Scientist: An aspartate in a loop of the target meets both CDR1 and CDR3 of our nanobody. The target is a DUF2442 domain-containing protein from the Terrabacteria group.

Target sequence: MERHQLFRVTKFKVVDDYTLRIRFDDGSEQTIDFLPVLYGPVFGPLRDKKLFAQVQLIAYAGCLEWPNGADFDPETLRNWPLYKDAIIANRQMFLEPVI

Starting nanobody: DVQLVESGGGLVNPGGSLRLSCAASGRTSSIRAMGWFRQAPGKEREFVVAILRNGIAEDAVSLEGRFTISRDNAKNTVYLQINSLRPEDTAVYYCASAPHTGPLPPGFEVFADYWGQGTLVTVSS

Folding the sequences together gives this model.
Amino acid sequence: MERHQLFRVTKFKVVDDYTLRIRFDDGSEQTIDFLPVLYGPVFGPLRDKKLFAQVQLIAYAGCLEWPNGADFDPETLRNWPLYKDAIIANRQMFLEPVI
Amino acid sequence: DVQLVESGGGLVNPGGSLRLSCAASGRTSSIRAMGWFRQAPGKEREFVVAILRNGIAEDAVSLEGRFTISRDNAKNTVYLQINSLRPEDTAVYYCASAPHTGPLPPGFEVFADYWGQGTLVTVSS
């Protein structure tokens, strides 16, 4: 049985328009450009730079959350290189339908 | 932890409608998304529809808009309205919850951490 590792975000900094430097409770860091994954009804609105910049650390949950309710699993962020290509590949499922 | 209880399944005629309910209890403040999956006999479980805490919802394109999800936040309950029922909609319908909004679907099933026991919908042929 595979088990999901539990990570917590402990701090972050906005370092470019859609880029965050993120520190985790295991002492690791990730610097992530989110623009390629900002699609679909939940994440697409975050292409608005002003909305993206309003991200907050929800300290009791150990996660980052945007004002529209979007978030990522901290494990996904911590292991971003493992998931990035799959998330980008799912993009066509979240593109707004023509009809 | 979270517990999910589905209800509302049953036998319906083709063309009819049915409303399923999924009540969540326990640590419900951790839930960011709830959704429905179904499993027909001999088939893999498939995504039907999901709704986020803020009301954003998405359904499977193949269901042609016949499935509508809604949420009563005060009761921690989501509803699945199924219209224009067809024999191929016969399945066990499962409710699921997720602590993160991550990519939906098919990513919702990967991120869902709690599942109900299911409720059977049978559409007569």

Numbering runs sequentially along each chain. How do the two fit together?

Colleague: Every structure and outcome here is computed, and none is measured. That aspartate is the target's D71. The binder's R32, in CDR1, forms salt bridges with it and with E65, while H100 and T101 in CDR3 hydrogen-bond to it. CDR2 lies against the target's P41, V42, N68 and F94. Each candidate carries mutations in the binder and is compared with the incumbent, the best design so far.

Scientist: Rank H100R/L104Y against the starting design. Which binds more strongly?

Colleague: The starting design, by a wide predicted margin. In CDR3, H100 hydrogen-bonds to the target's D71 and rests against F72 and D73, while L104 only grazes F94. The candidate has no reliable pose, so its contacts are unknown. Arginine may be too long for the histidine's place, but either mutation could be responsible.

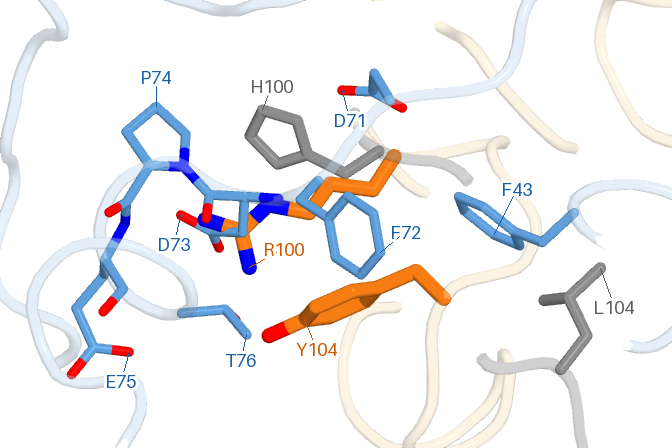
H100R/L104Y is laid onto the earlier pose near the target's D71, F72 and D73, with old side chains gray, new ones orange and target residues blue. Dashes in these pictures mark polar contacts in a single prediction; the text counts only contacts that most of the models share.

Scientist: Which direction does affinity move with I56F/P105L?

Colleague: Downward, in the prediction. I56 in CDR2 leans on the target's V42, and P105 in CDR3 brushes F94. The candidate cannot be placed with confidence. A bulky ring might crowd V42, or losing proline might loosen the loop, and this pair cannot separate the two.

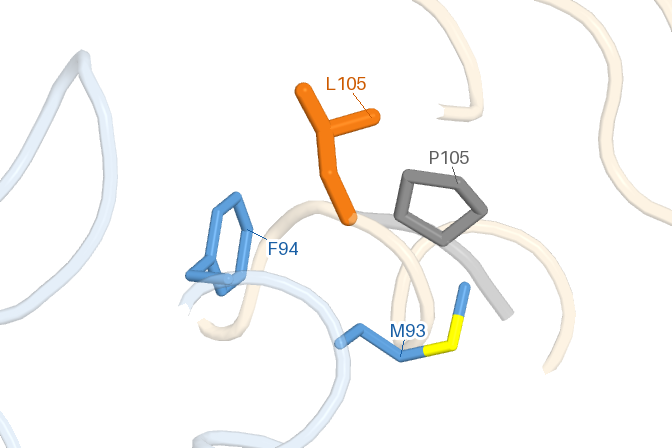
P105L is shown beside the target's M93 and F94.

Scientist: Any binding penalty from L52Q?

Colleague: Yes, a penalty is predicted. L52 in CDR2 makes a nonpolar contact with the target's V42. The glutamine candidate has no dependable pose, but I infer that a polar amide is a poor partner for valine.

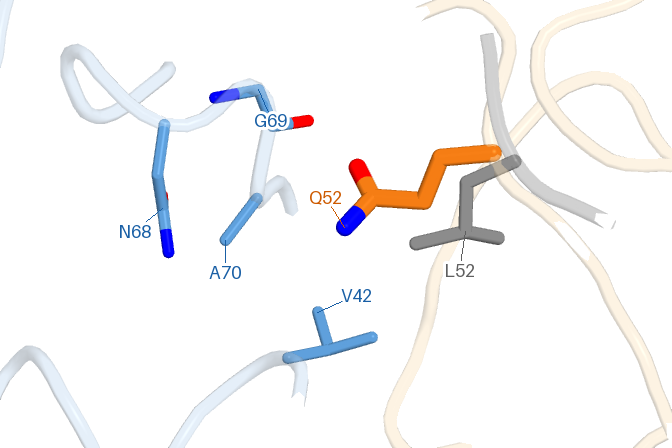
L52Q is shown with the target's V42, N68, G69 and A70.

Scientist: Does P103L bind more tightly than the incumbent?

Colleague: No, predicted binding is essentially unchanged. P103 in CDR3 sits against the target's helical I87, whereas leucine only skims N90 and R91. That particular contact seems dispensable, and the proline stays.

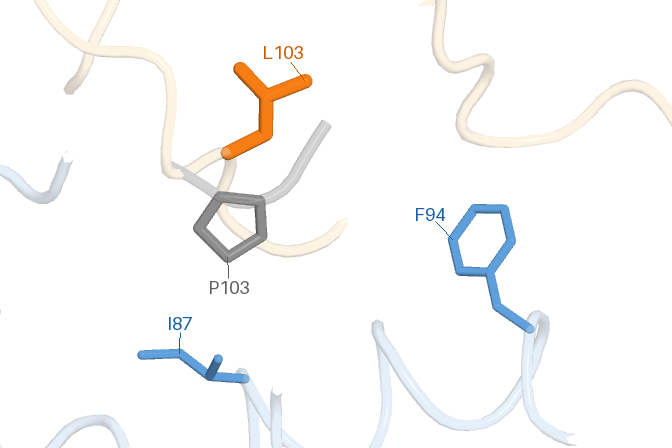
P103L is shown near the target's I87 and F94.

Scientist: Would the nanobody bind better or worse after T101V?

Colleague: Better, according to the model, so this becomes the incumbent. Threonine's hydroxyl hydrogen-bonds to both the side chain and the backbone of the target's D71. Valine gives that up but keeps the bond from its own backbone. Nearby in the binder, H100 gains contact with the target's P74, and G102 gains a backbone bond to D73. A similarly shaped nonpolar residue may let the loop settle more closely.

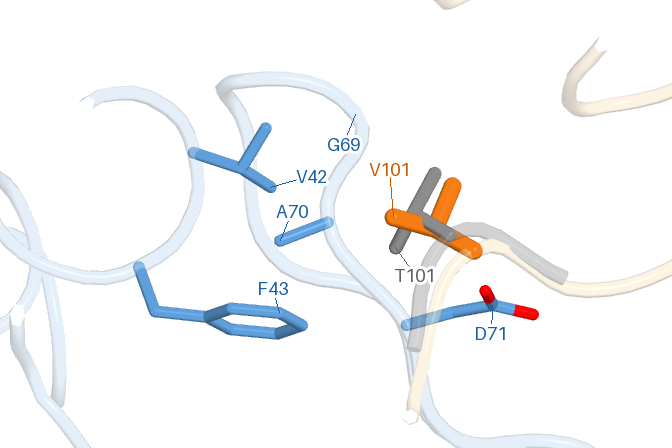
T101V is shown among the target's V42, F43, A70 and D71.

Scientist: Tell me if F111K compromises binding.

Colleague: No, binding is predicted to be intact, though no better, so we keep the incumbent. F111 in CDR3 rests on the target's D73, and lysine makes a salt bridge there instead. The pose shifts: the binder's V101 reaches F43, but its E58 loses a salt bridge to R91, and both E58 and the framework's V61 leave F94. The gains and losses may cancel.

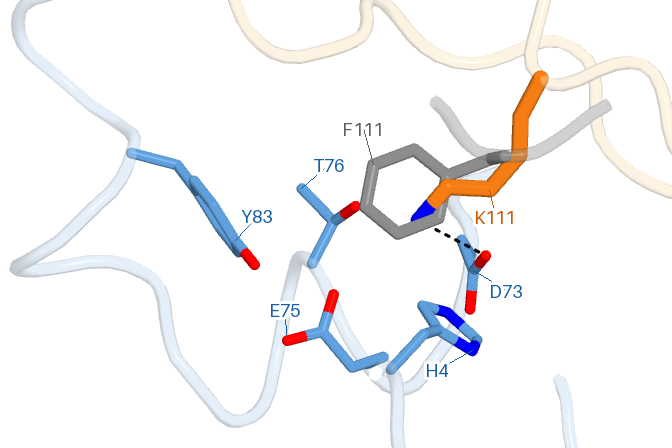
F111K is shown near the target's D73, E75 and T76.

Scientist: How does G102Y rank against the incumbent?

Colleague: The incumbent is predicted to bind far more strongly. G102 in CDR3 pairs its backbone with those of the target's D71 and D73, and the tyrosine candidate yields no trustworthy pose. Glycine may supply a backbone shape or a close approach that a large residue makes costly.

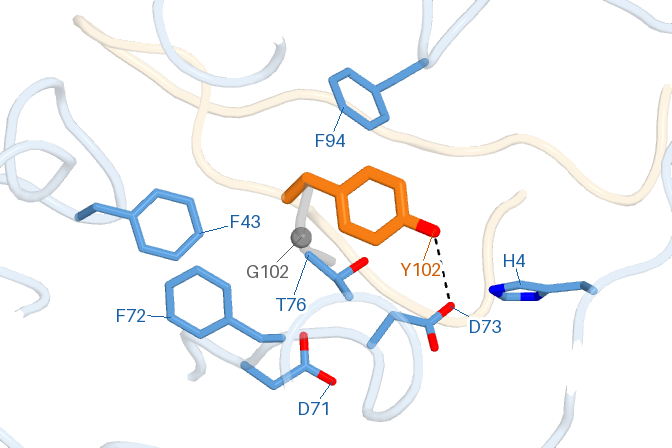
G102Y is shown with the target's F43, D71, F72 and D73.

Scientist: Where does affinity go with H100N?

Colleague: Steeply downward, as modelled. The histidine nestles among the target's C63, D71, F72, D73 and P74, with a hydrogen bond to D71. With asparagine the pose is uncertain. An amide can also hydrogen-bond, so the ring's size and shape probably matter too.

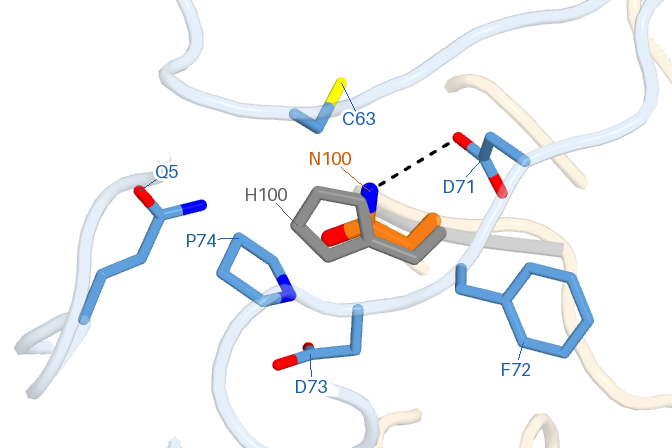
H100N is shown among the target's C63, D71, F72, D73 and P74.

Scientist: Is there a cost to N54H?

Colleague: None is predicted, and no bonus either. N54 in CDR2 hydrogen-bonds to the backbone of the target's N68, whereas histidine lies against N68 and G69. The binder's I56 also reaches N68, and V101 reaches F43. It looks like an even trade, and the incumbent stands.

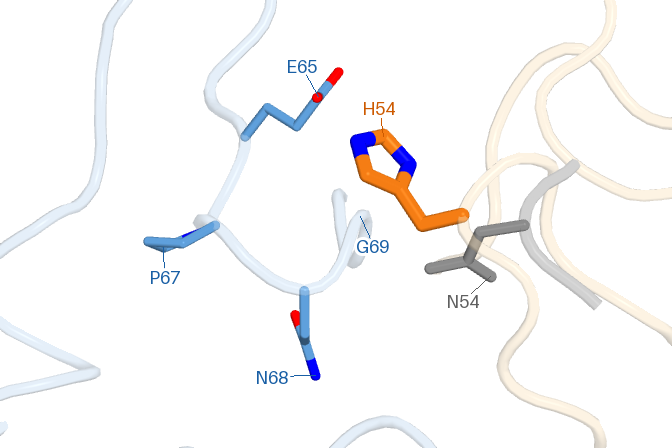
N54H is shown beside the target's P67, N68 and G69.

Scientist: Does N54F/F111L give tighter binding?

Colleague: Yes, it is predicted to bind more tightly, and both mutations carry forward. F54 exchanges the hydrogen bond for contact with the target's N68 and G69, and L111 touches D73 as phenylalanine does. The binder's R53 gains a salt bridge to E65 and V101 meets A70, although H100 loses F72. This comparison cannot credit either mutation alone.

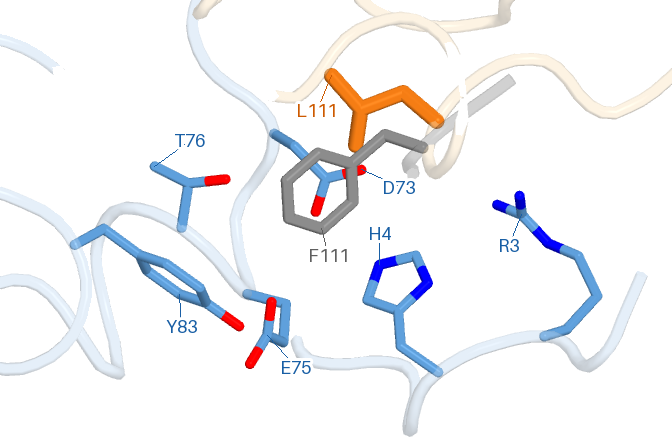
F111L is shown near the target's D73, E75 and T76.

Scientist: Better or worse after R32K?

Colleague: Worse, the model suggests. Lysine keeps the salt bridges to the target's E65 and D71. Elsewhere, the binder's E58 loses a hydrogen bond to the backbone of V42, and V101 swaps A70 for F43. The local contacts don't explain the drop, though arginine's broad guanidinium group may span two carboxylates more comfortably.

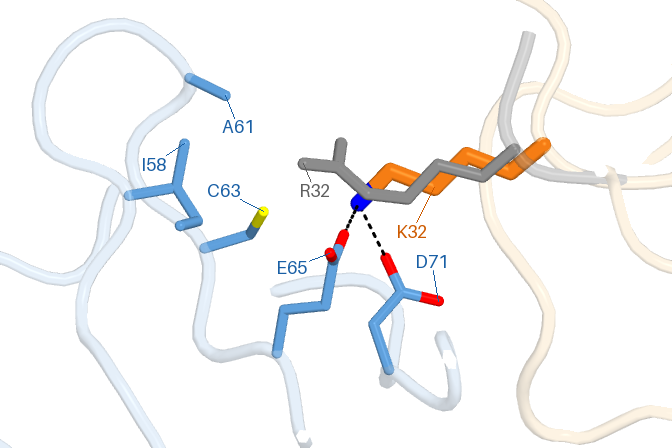
R32K is shown with the target's C63, E65 and D71.

Scientist: Does G102Y compromise binding in the current incumbent?

Colleague: Yes, severely, in the prediction. This time there is a pose: tyrosine keeps the backbone bonds to the target's D71 and D73 and touches F43, F72 and I87. V101 again swaps A70 for F43, while the binder's P103 loses T76 and E58 loses its bond to V42. Fitting the ring in may strain the surrounding interface, so added contacts need not be an improvement.

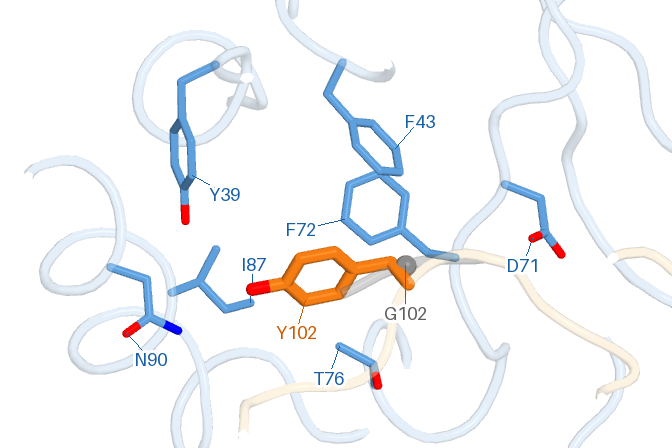
G102Y is shown among the target's F43, F72, T76 and I87.

Scientist: Which is stronger, L52I or the incumbent?

Colleague: The candidate is predicted to be stronger, and it takes over. Leucine by now touches the target's V42, G69 and A70, and isoleucine keeps only V42 and G69. The binder's H100 regains F72, and V101 moves from A70 to F43. Isoleucine stays nonpolar but branches nearer the backbone, which may help the neighboring CDR3 fit.

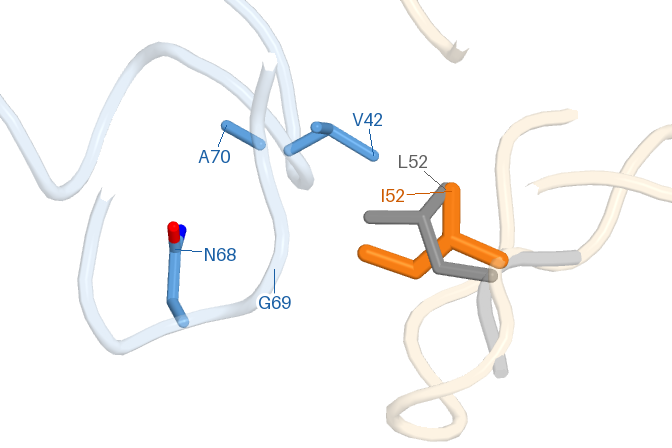
L52I is shown with the target's V42, G69 and A70.

Scientist: Which way does I52N move affinity?

Colleague: Downward, by prediction. Asparagine gives up the target's V42 and G69 for a hydrogen bond to the backbone of N68, and the binder's L104 gains a backbone bond to R91. Those bonds apparently fail to replace the nonpolar contact, which agrees with the glutamine result.

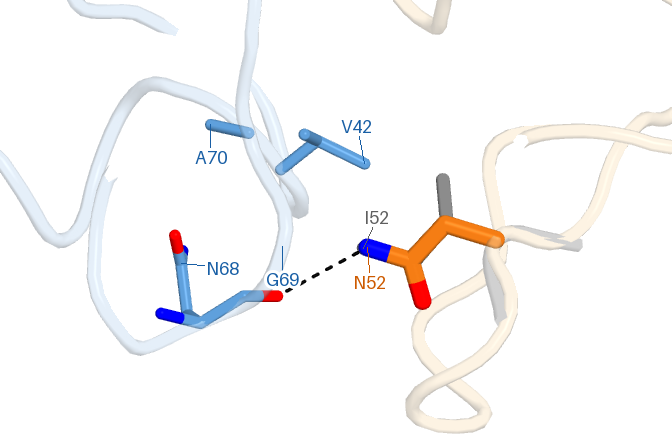
I52N is shown with the target's V42, N68 and G69.

Scientist: Any penalty from A57T/G102Y?

Colleague: Yes, the computed binding is weaker. Position 57 in CDR2 hardly meets the target's P41 with either residue. Y102 again keeps its backbone bonds and touches F43, F72 and I87. The binder's R32 adds contact with D71, but E58 loses its bond to V42 and L111 leaves D73. Earlier candidates make tyrosine the likelier cause. The drop is milder here, but the incumbent has changed too, so threonine cannot take credit.

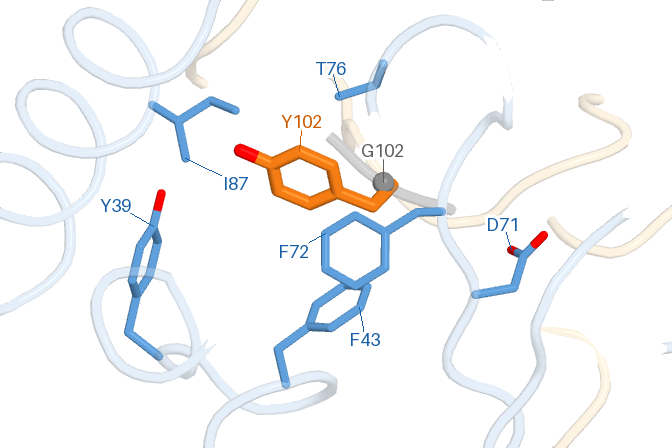
G102Y is shown near the target's F43, D71, F72 and I87.

Scientist: Does F54N, restoring the original residue, tighten binding?

Colleague: No, the two are predicted to be much the same, and F54 stays. Asparagine recovers the hydrogen bond to the backbone of the target's N68 and still touches that residue, but loses G69. Position 54 seems tolerant. That hints that F111L contributes to the earlier paired gain, although it is never tested alone.

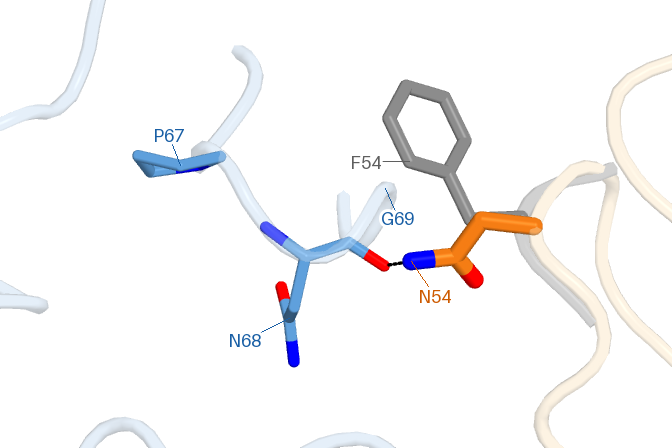
F54N is shown beside the target's P67, N68 and G69.

Scientist: Would binding be better or worse with R32E?

Colleague: Much worse, in the model. Arginine bridges the target's E65 and D71, and the glutamate candidate finds no convincing pose. A negative charge placed beside two others would be expected to repel them.

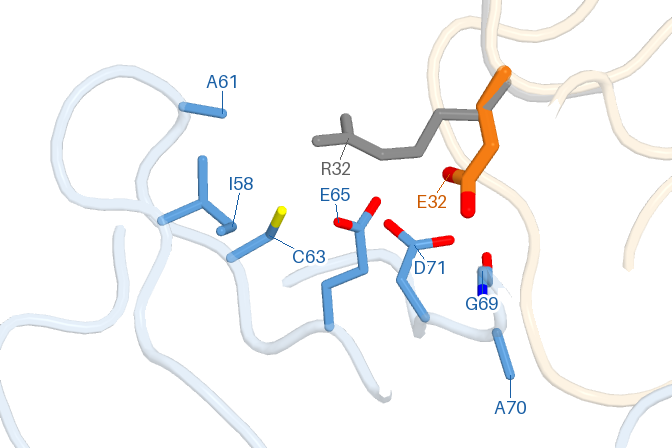
R32E is laid onto the earlier pose near the target's E65 and D71.

Scientist: Tell me whether E58R compromises binding.

Colleague: Yes, the predicted loss is large. E58 in CDR2 lies against the target's P41, V42 and F94, hydrogen-bonds to the backbone of V42 and forms a salt bridge with R91. Arginine keeps only glancing contact with P41 and V42. It cannot stand in as a hydrogen-bond acceptor, and R91 probably repels it.

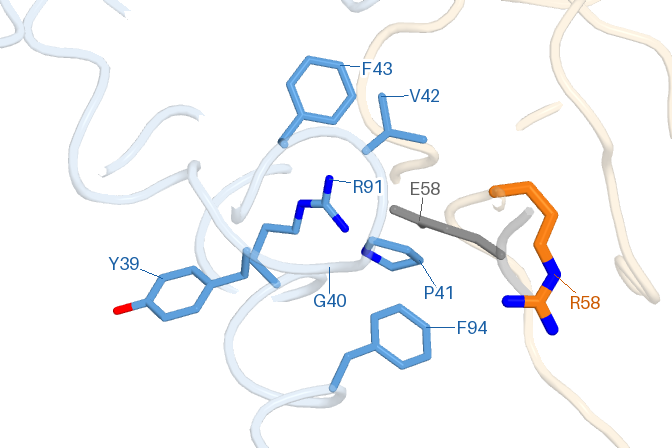
E58R is shown with the target's P41, V42, R91 and F94.

Scientist: Which design comes out best overall?

Colleague: The one carrying L52I/N54F/T101V/F111L. It is predicted to bind far better than the starting design, with moderate confidence in the modelled interface.

Final nanobody: DVQLVESGGGLVNPGGSLRLSCAASGRTSSIRAMGWFRQAPGKEREFVVAIIRFGIAEDAVSLEGRFTISRDNAKNTVYLQINSLRPEDTAVYYCASAPHVGPLPPGFEVLADYWGQGTLVTVSS

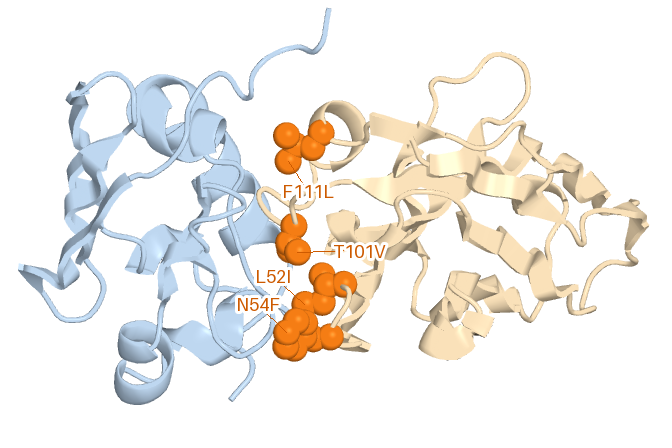
The whole final complex is shown with the target pale blue, the binder pale orange and the side chains that differ from the start as orange spheres.

Scientist: So what does this target want from a binder?

Colleague: The predictions favor matched charges at two sites: arginine at binder position 32, facing the target's E65 and D71, and glutamate at 58, facing R91 and the backbone of V42. In CDR3, they favor histidine at 100, valine at 101 and glycine at 102, fitted closely along the target's D71 to P74. Position 52 does best with a branched nonpolar side chain against V42, isoleucine ahead of leucine.

There is more freedom at binder positions 54, 103 and 111, though the best design has leucine at 111. The predictions argue against reversing the charge at 32 or 58, substituting lysine at 32, putting polar amides at 52, replacing the ring at 100 and placing tyrosine at 102, even where the mutation adds a contact.